The starting design was a 94-residue minibinder whose two helices lay against a Flavobacterium protein, the sensor of an ECF-type sigma factor.

Target sequence: MKIKNILPILLFLTSFPFYAQNEKTNQKLEKIKAYKISFLNEELELASAEAEKFWPLYHAYEEKKYKLRHEKMETYLQKLSDDTINSTSEKQARALLSQMENTNRALYLLRKNYLSSLRQVLPAKKIVRLIKSEKDFNRKLLKQYRDKAGKK

Starting binder: MLEEFERILEEFDRELRKAFKIIEEFEKRLEEVRKELKESGGEESEELEEELEELEEDFDMAYFFVIQLVAKREVYEELAAAIDDENAKKDKKK

Computed backbone of the complex, before any changes:
């Protein structure tokens, strides 16, 4: 799947009159985040010493990852529309491609460094469990909302 | 006003259905690449590993976008419910 398969979803979000982020949306996102933390806590069964070192690493990683993903989403929404591309100079287009590549590289290095730090704190089995549990949470969350959206 | 929120929720649901279909296609492609990676070796394995990493990031990004959309939908759903509750109070007020 290429990035352009995600683009229709992003363009739809910009078409809504309520697209702008607001405090109520942020509160819902914080509740989802709290739900994920509770789920991971149950799945990982961390010892107290492990938890003291793990959670600060997890929160720092999640905060930086959210910023980079928001930057990536903003680039798609604001800079890859047909109108913007048609008015973009060759120099501006090269700068945009470099920014997109830099953001993807930053996400890759962030994950690599995070996993390296986790290996100093957790047994490998719990790191694998963490990776699986994050994917399981995403599926659980989307299944819950798929039923709300899924008729017709 | 309530009709407008219900129309907006229907638009959310239309786009969520499209997004869920895209996520299903991602999951299918991820499974295909993982299977090919187990069966391969050498130079082809390195290309498949790069494809897998790109697919996983795109997949995680799709989840990220859908979660934002779901959170916004829940705000509008609660607004619609609050409007219903206020109308019911007006109907029963002395």
């Amino acid at each position: 799947m290429k990035i352009k398969n995600i683009l229709p979803i992003l363009l739809f979000l910009t078409s809504f009159p309520f697209y702008a982020q607001n405090e109520k949306t942020n509160q819902k996102l914080e509740k989802i985040k709290a739900y994920k933390i509770s789920f991971l806590n149950e799945e990982l069964e961390l010892a107290s010493a492990e938890a003291e070192k793990f959670w600060p690493l997890y929160h720092a990683y999640e905060e930086k990852k959210y910023k980079l993903r928001h930057e990536k989403m903003e680039t798609y929404l604001q800079k890859l529309s047909d109108d913007t591309i048609n008015s973009t100079s060759e120099k501006q287009a090269r700068a945009l491609l470099s920014q997109m590549e830099n953001t993807n590289r930053a996400l890759y290095l962030l994950r690599k460094n995070y996993l390296s730090s986790l290996r100093q704190v957790l047994p490998a089995k719990k790191i694998v469990r963490l990776i699986k549990s994050e994917k399981d949470f995403n599926r659980k969350l989307l299944k819950q909302y798929r039923d709300k959206a899924g008729k017709k | 006003m309530l009709e407008e929120f219900e129309r907006i929720l229907e638009e959310f649901d239309r786009e969520l259905r499209k997004a869920f279909k895209i996520i299903e296609e991602f999951e299918k492609r991820l499974e295909e690449v993982r299977k090919e990676l187990k069966e391969s070796g050498g130079e082809e394995s390195e290309e498949l590993e790069e494809e897998l990493e790109e697919l996983e990031e795109d997949f995680d990004m799709a989840y990220f976008f859908v979660i934002q959309l779901v959170a916004k939908r829940e705000v509008y759903e609660e607004l619609a419910a609050a409007i219903d509750d206020e109308n019911a109070k007006k109907d029963k007020k002395k």

The binder's first helix met the target's hydrophobic N-terminal segment and the region around target Arg146. Its second helix laid nonpolar side chains against target Leu29, Tyr66, Met73 and Leu142, and formed salt bridges with target Lys28, Arg69 and Lys148. All structures and outcomes here were computed, with nothing measured in a lab.

## Candidate 1

This candidate put isoleucine in place of Phe20, tyrosine in place of Leu55, methionine in place of Ile67 and histidine in place of Glu78. On the target, Phe20 had touched Leu142, Tyr145 and Arg146, Ile67 had touched Ile32 and Leu141, and Glu78 had paired with Lys28. Predicted affinity fell. The binder could not be placed reliably, so lost packing or charge pairing is only a possible cause.

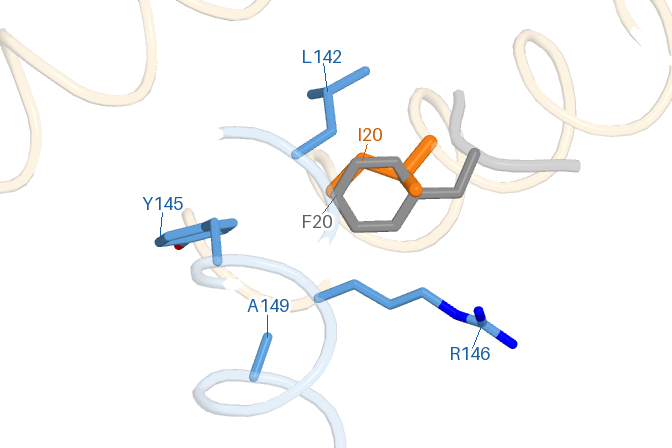
Isoleucine (orange) in place of Phe20 (gray), with target Leu142, Tyr145 and Arg146 (blue). Here and below, any dashes link polar atoms that lie close in one sampled model; the text follows the consensus of the predictions, so the two can differ.

## Candidate 2

Tyrosine in place of Phe20 added a hydroxyl to the ring beside target Leu142, Tyr145 and Arg146. Predicted binding hardly changed, and the starting design remained the current lead. Tyr20 still met target Leu142 and Arg146, suggesting that either ring fits.

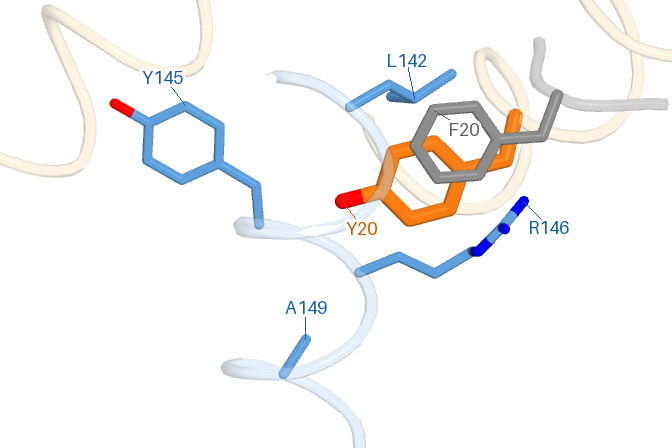
Tyrosine in place of Phe20, with target Leu142, Tyr145 and Arg146.

## Candidate 3

Next came leucine in place of Ile8, proline in place of Lys72, tyrosine in place of Arg73 and histidine in place of Glu74. Ile8 had touched target Phe18, binder Lys72 had hydrogen-bonded to target Tyr19's backbone, and Glu74 had engaged target Lys28, Tyr145 and Lys148. The calculation disfavored the set. Its placement was uncertain, but proline may have disrupted the second helix.

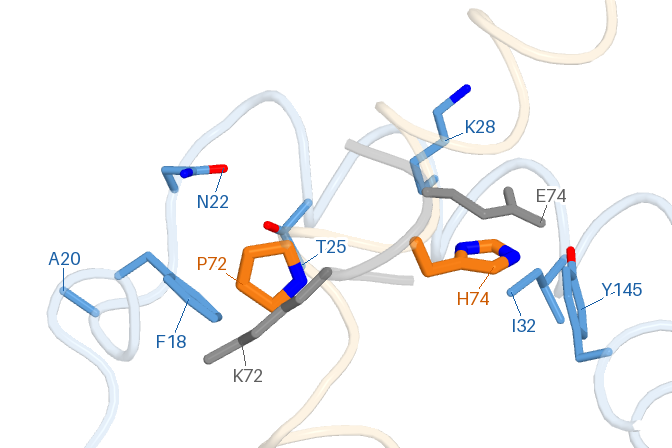
Histidine in place of Glu74 and proline in place of Lys72, overlaid on the earlier pose with target Thr25, Lys28 and Tyr145.

## Candidate 4

The substitutions were tyrosine in place of Phe26, glutamine in place of Glu27, isoleucine in place of Leu69 and glutamate in place of Ala71. The old residues' target partners included Ile6, Arg139, Leu13 and Leu29, respectively. This candidate was predicted to bind far more weakly. No dependable arrangement emerged, though forcing a charge against nonpolar target Leu29 could have been costly.

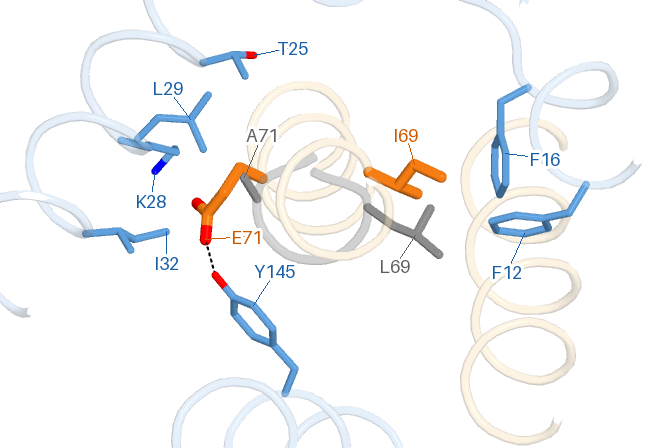
Glutamate in place of Ala71 and isoleucine in place of Leu69, with target Phe16, Thr25 and Leu29.

## Candidate 5

Here lysine stood in place of both Glu11 and Glu24, glutamate in place of Asp13 and methionine in place of Leu69. Glu11 had touched target Phe16, Glu24 had paired with target Arg146, and Leu69 had met target Leu13. Predicted affinity held level, and nothing was kept. The new residues made glancing contact at most, so the Glu24 salt bridge looked dispensable.

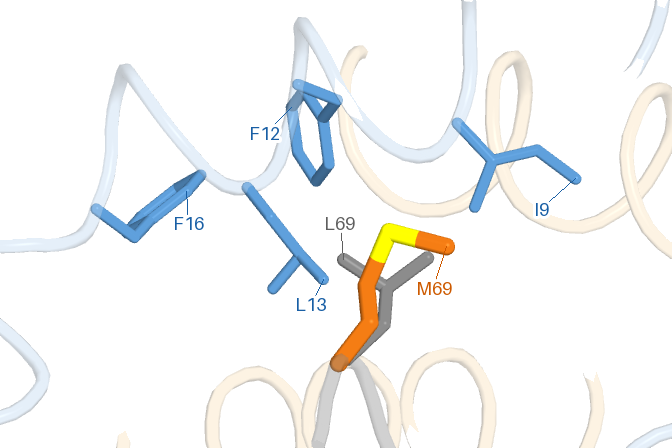
Methionine in place of Leu69, with target Phe12, Leu13 and Phe16.

## Candidate 6

This set had proline in place of Phe12, tyrosine in place of Phe26, leucine in place of Asp58 and phenylalanine in place of Leu69. All the originals had met the target's N-terminal segment, Asp58 only lightly. By the model, binding became less likely. The binder shifted and none of the new residues held a contact, perhaps partly because proline distorted the first helix.

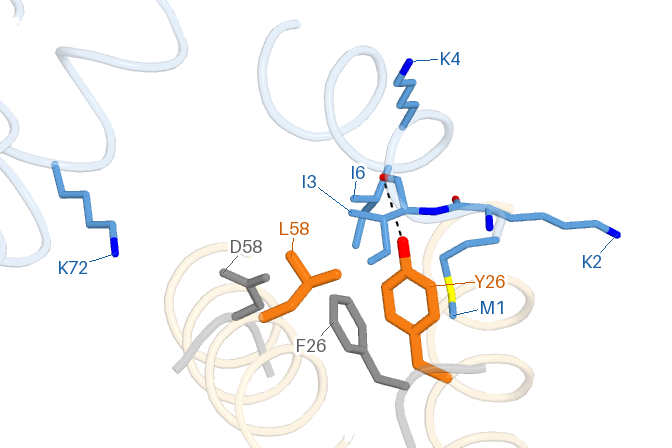
Tyrosine in place of Phe26 and leucine in place of Asp58, with target Met1, Ile6 and Lys72.

## Candidate 7

Valine went in place of Ala19, leucine in place of Phe64, tyrosine in place of Glu74 and alanine in place of Glu78. Ala19 had touched target Ile9, Phe64 had rested on target Tyr66 and Arg69, and the glutamates had paired with target Lys148 and Lys28. Predicted affinity fell sharply. The structure was unreliable, but removing an aromatic ring and the acids facing those lysines plausibly contributed.

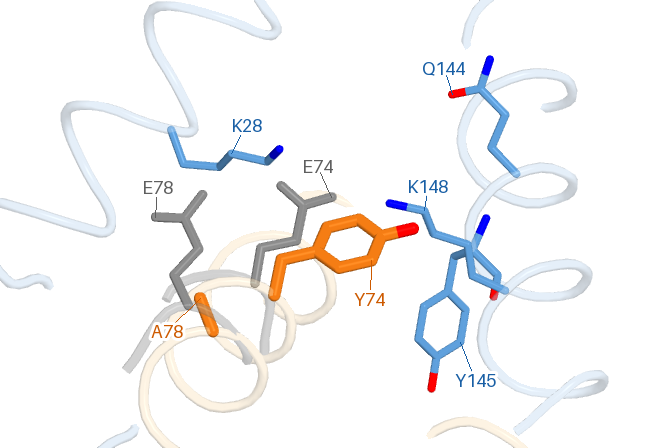
Tyrosine in place of Glu74 and alanine in place of Glu78, with target Lys28, Tyr145 and Lys148.

## Candidate 8

Arginine in place of Ala82 changed a position late in the second helix that had no lasting target contact. The candidate was predicted to bind more tightly and became the current lead. Arg82 sat near target Lys24, another positive charge, while the first helix's contacts rearranged. These contacts do not explain the gain.

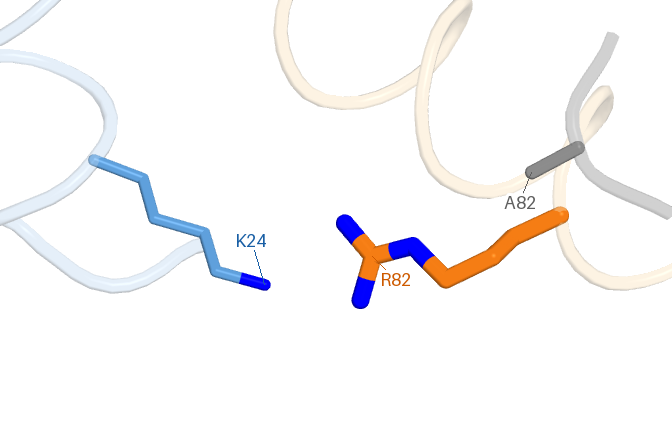
Arginine in place of Ala82, with target Lys24.

## Candidate 9

The current lead received tryptophan in place of Arg17, tyrosine in place of Phe26, leucine in place of Asp60 and valine in place of Lys72. The originals had contacted target Ala149, Lys2, Arg69 and Leu13, respectively. The calculation strongly disfavored this combination. Without a trustworthy structure, removal of Asp60's salt bridge to target Arg69 is just one suspect.

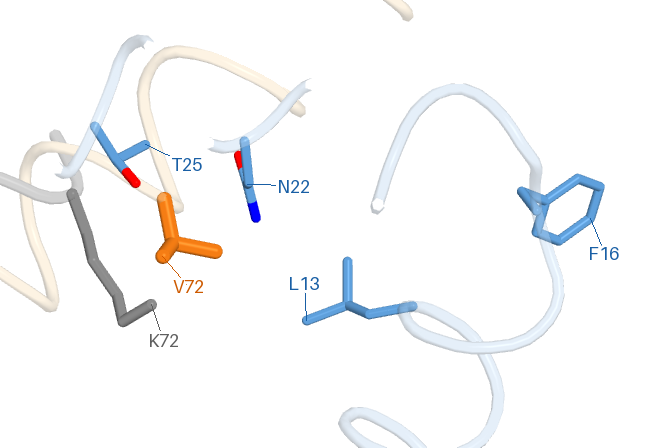
Valine in place of Lys72, with target Leu13, Phe16 and Thr25.

## Candidate 10

The second helix took histidine in place of Ala62, glutamine in place of Tyr63, and valine in place of both Phe65 and Ala71. On the target, Ala62 had grazed Ile6; Tyr63 had met Asn138 and Leu142; Phe65 had touched Ile6, Leu10, Met73 and Tyr76; and Ala71 had touched Leu29. Predicted affinity rose, making this the current lead.

Val71 reached target Thr25, Lys28 and Leu29, and Glu74 gained a salt bridge to that lysine. Gln63 stayed on target Leu142, while Val65 and, lightly, His62 met the target's N-terminal segment. Fuller nonpolar packing by Val71 may have helped, though no substitution was tested alone.

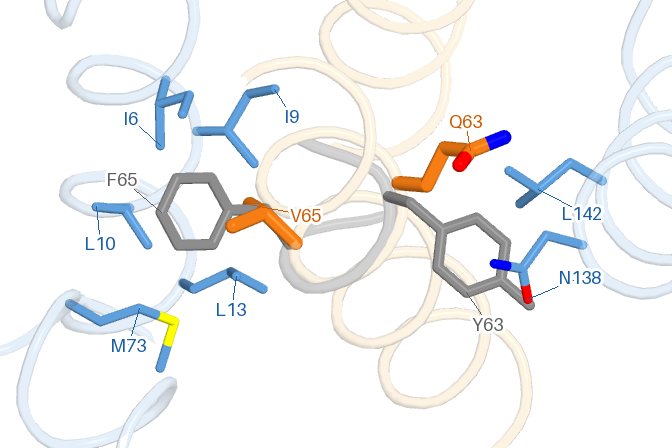
Valine in place of Phe65 and glutamine in place of Tyr63, with target Ile6, Leu10, Asn138 and Leu142.

## Candidate 11

This candidate carried glutamine in place of Ala19, lysine in place of Glu24, phenylalanine in place of Met61 and histidine in place of Gln68. Met61 had lain against target Ile6, Arg69, Lys72 and Met73, and Glu24 had paired with target Arg146; the others made only faint contact. The set was predicted to stabilize the complex and was carried forward.

The binder shifted, with Phe61 against target Lys72, Met73 and Tyr76. His68 touched target Leu29 and Met73 and hydrogen-bonded to target Tyr66, while Gln19 hydrogen-bonded to target Tyr76. Binder Lys24 had no regular partner. Together, ring packing and bonds to the tyrosines probably outweighed the lost salt bridge.

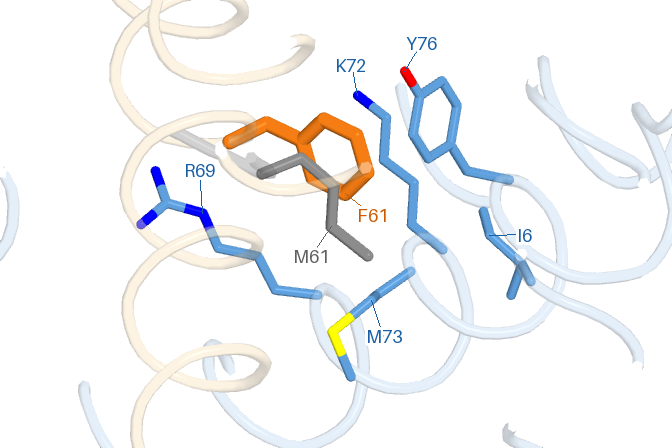
Phenylalanine in place of Met61, with target Lys72, Met73 and Tyr76.

## Candidate 12

Tyrosine went in place of Ile8 and Ile23, and arginine in place of Phe12 and Val70. In that order, the originals had touched target Phe12, Leu142 (lightly), Ile9 and Tyr145. The result was predicted to bind more weakly. Tyr23 met target Leu142 and Arg70 kept target Tyr145, but Tyr8 and Arg12 lost contact. The binder also moved, breaking salt bridges from Glu57 and Asp60 to target Arg69, which may explain the decline.

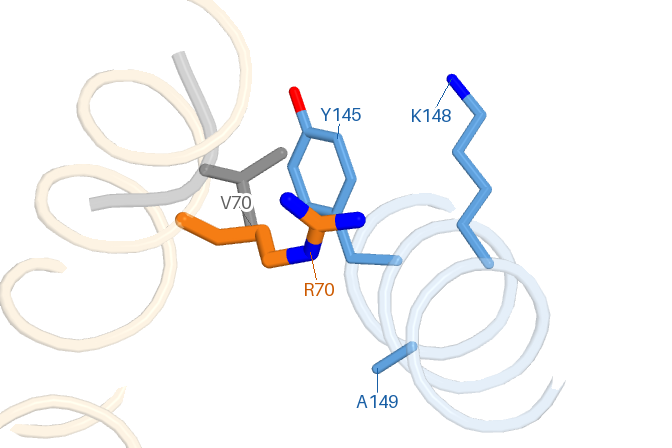
Arginine in place of Val70, with target Tyr145, Lys148 and Ala149.

## Candidate 13

Serine in place of Gln63 shortened a side chain lying against target Asn138 and Leu142. The calculation showed no real preference, so glutamine stayed. Ser63 hydrogen-bonded to target Asn138 and still touched target Leu142, suggesting that a small polar residue suffices.

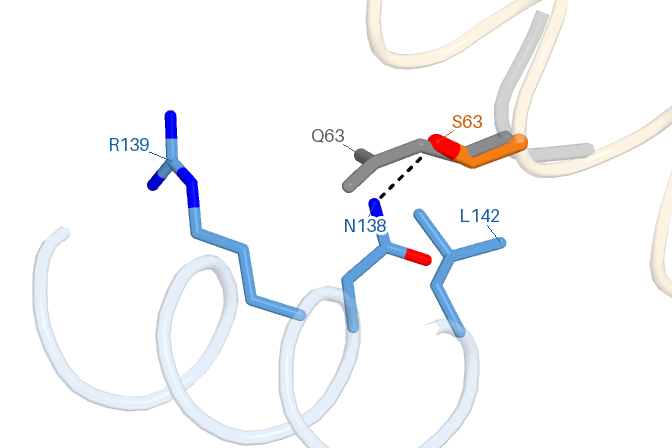
Serine in place of Gln63, with target Asn138, Arg139 and Leu142.

## Candidate 14

Next were tryptophan in place of Glu11, leucine in place of Glu53, aspartate in place of Glu56 and glutamate in place of Lys72. Glu11 had touched target Pro8 and Glu56 had paired with target Lys135; the others only skimmed the target. Predicted affinity was about the same, and the current lead stood. Asp56 bridged target Lys135 and Arg111, Trp11 lost contact, and Leu53 and Glu72 remained peripheral, perhaps why even a charge reversal was tolerated.

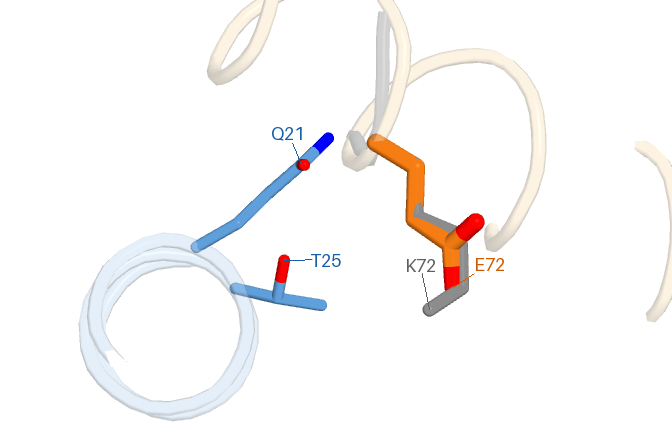
Glutamate in place of Lys72, with target Gln21 and Thr25.

## Candidate 15

Aspartate in place of Glu56, alone this time, shortened the acid paired with target Lys135. By the model, binding was about as likely, and the substitution was not kept. The salt bridge survived, so side-chain length seemed to matter little.

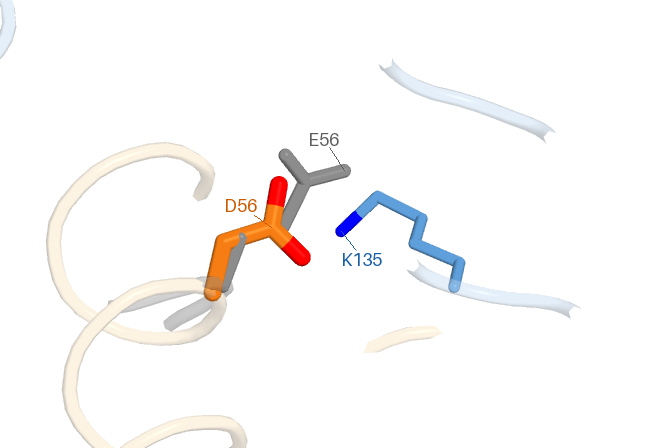
Aspartate in place of Glu56, with target Lys135.

## Candidate 16

This candidate had tyrosine in place of both Phe12 and Phe64, methionine in place of Arg17 and leucine in place of Asp58. Binder Phe12 had touched target Ile9, and Phe64 had nestled among target Tyr66, Arg69, His70 and Met73; the others had little or no contact. The set was predicted to destabilize the complex. Both tyrosines kept those partners, but His68 lost its hydrogen bond to target Tyr66. Tyr64's hydroxyl may have disturbed that site, although the cause was not isolated.

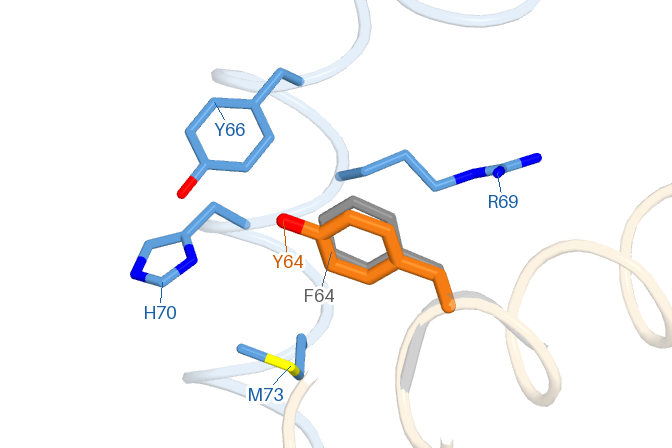
Tyrosine in place of Phe64, with target Tyr66, Arg69, His70 and Met73.

## Candidate 17

Tyrosine in place of Phe20 returned, with the old ring now resting on target Tyr145 and Arg146. Predicted binding was essentially unchanged, and phenylalanine stayed. Tyr20 retained target Arg146, again suggesting that the hydroxyl offered little.

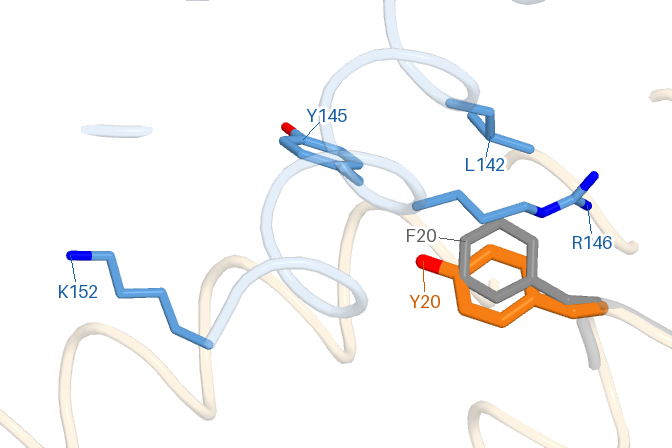
Tyrosine in place of Phe20, with target Leu142, Tyr145 and Arg146.

## What this target wants

The best design was candidate 11, which also carried the substitutions of candidates 8 and 10. It had a confidently modelled interface and was predicted to bind far more tightly than the start.

Final binder: MLEEFERILEEFDRELRKQFKIIKEFEKRLEEVRKELKESGGEESEELEEELEELEEDFDFHQFVVIHLVVKREVYEELAARIDDENAKKDKKK

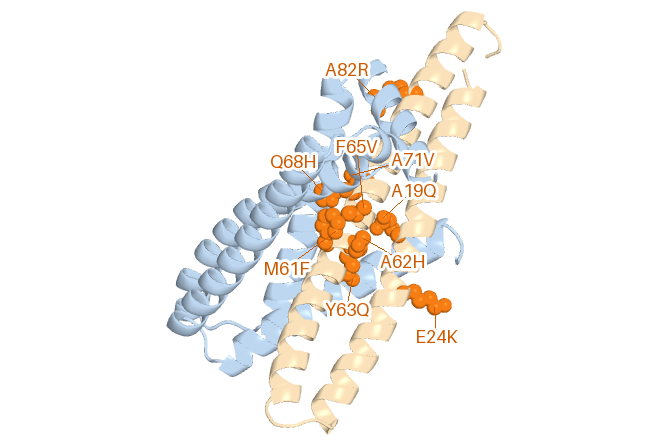
The final complex, with the target pale blue, the binder pale orange and side chains that differ from the start as orange spheres.

The predictions favor an interface carried by the binder's second helix. At its center are the rings of Phe61, Phe64 and His68, gathered around target Met73. Nonpolar Ile67 and Val70, with an aromatic residue at binder position 20, cover target Tyr145, while compact Val71 fits against target Leu29. His68 and Gln19 supply hydrogen bonds to target Tyr66 and Tyr76.

Around this core, the predictions favor acids facing the target's positive charges: position 56 toward Lys135, 57 and 60 toward Arg69, and 74 and 78 toward Lys28. Binder position 63 accepts glutamine or serine, and Arg82 is favored for no evident reason.

The cautions are less certain because they come from grouped substitutions. The predictions argue against prolines within the helices, charges at binder positions 70 and 71, replacing binder Phe12 or Phe64, and removing the acids that face target Arg69 and Lys28.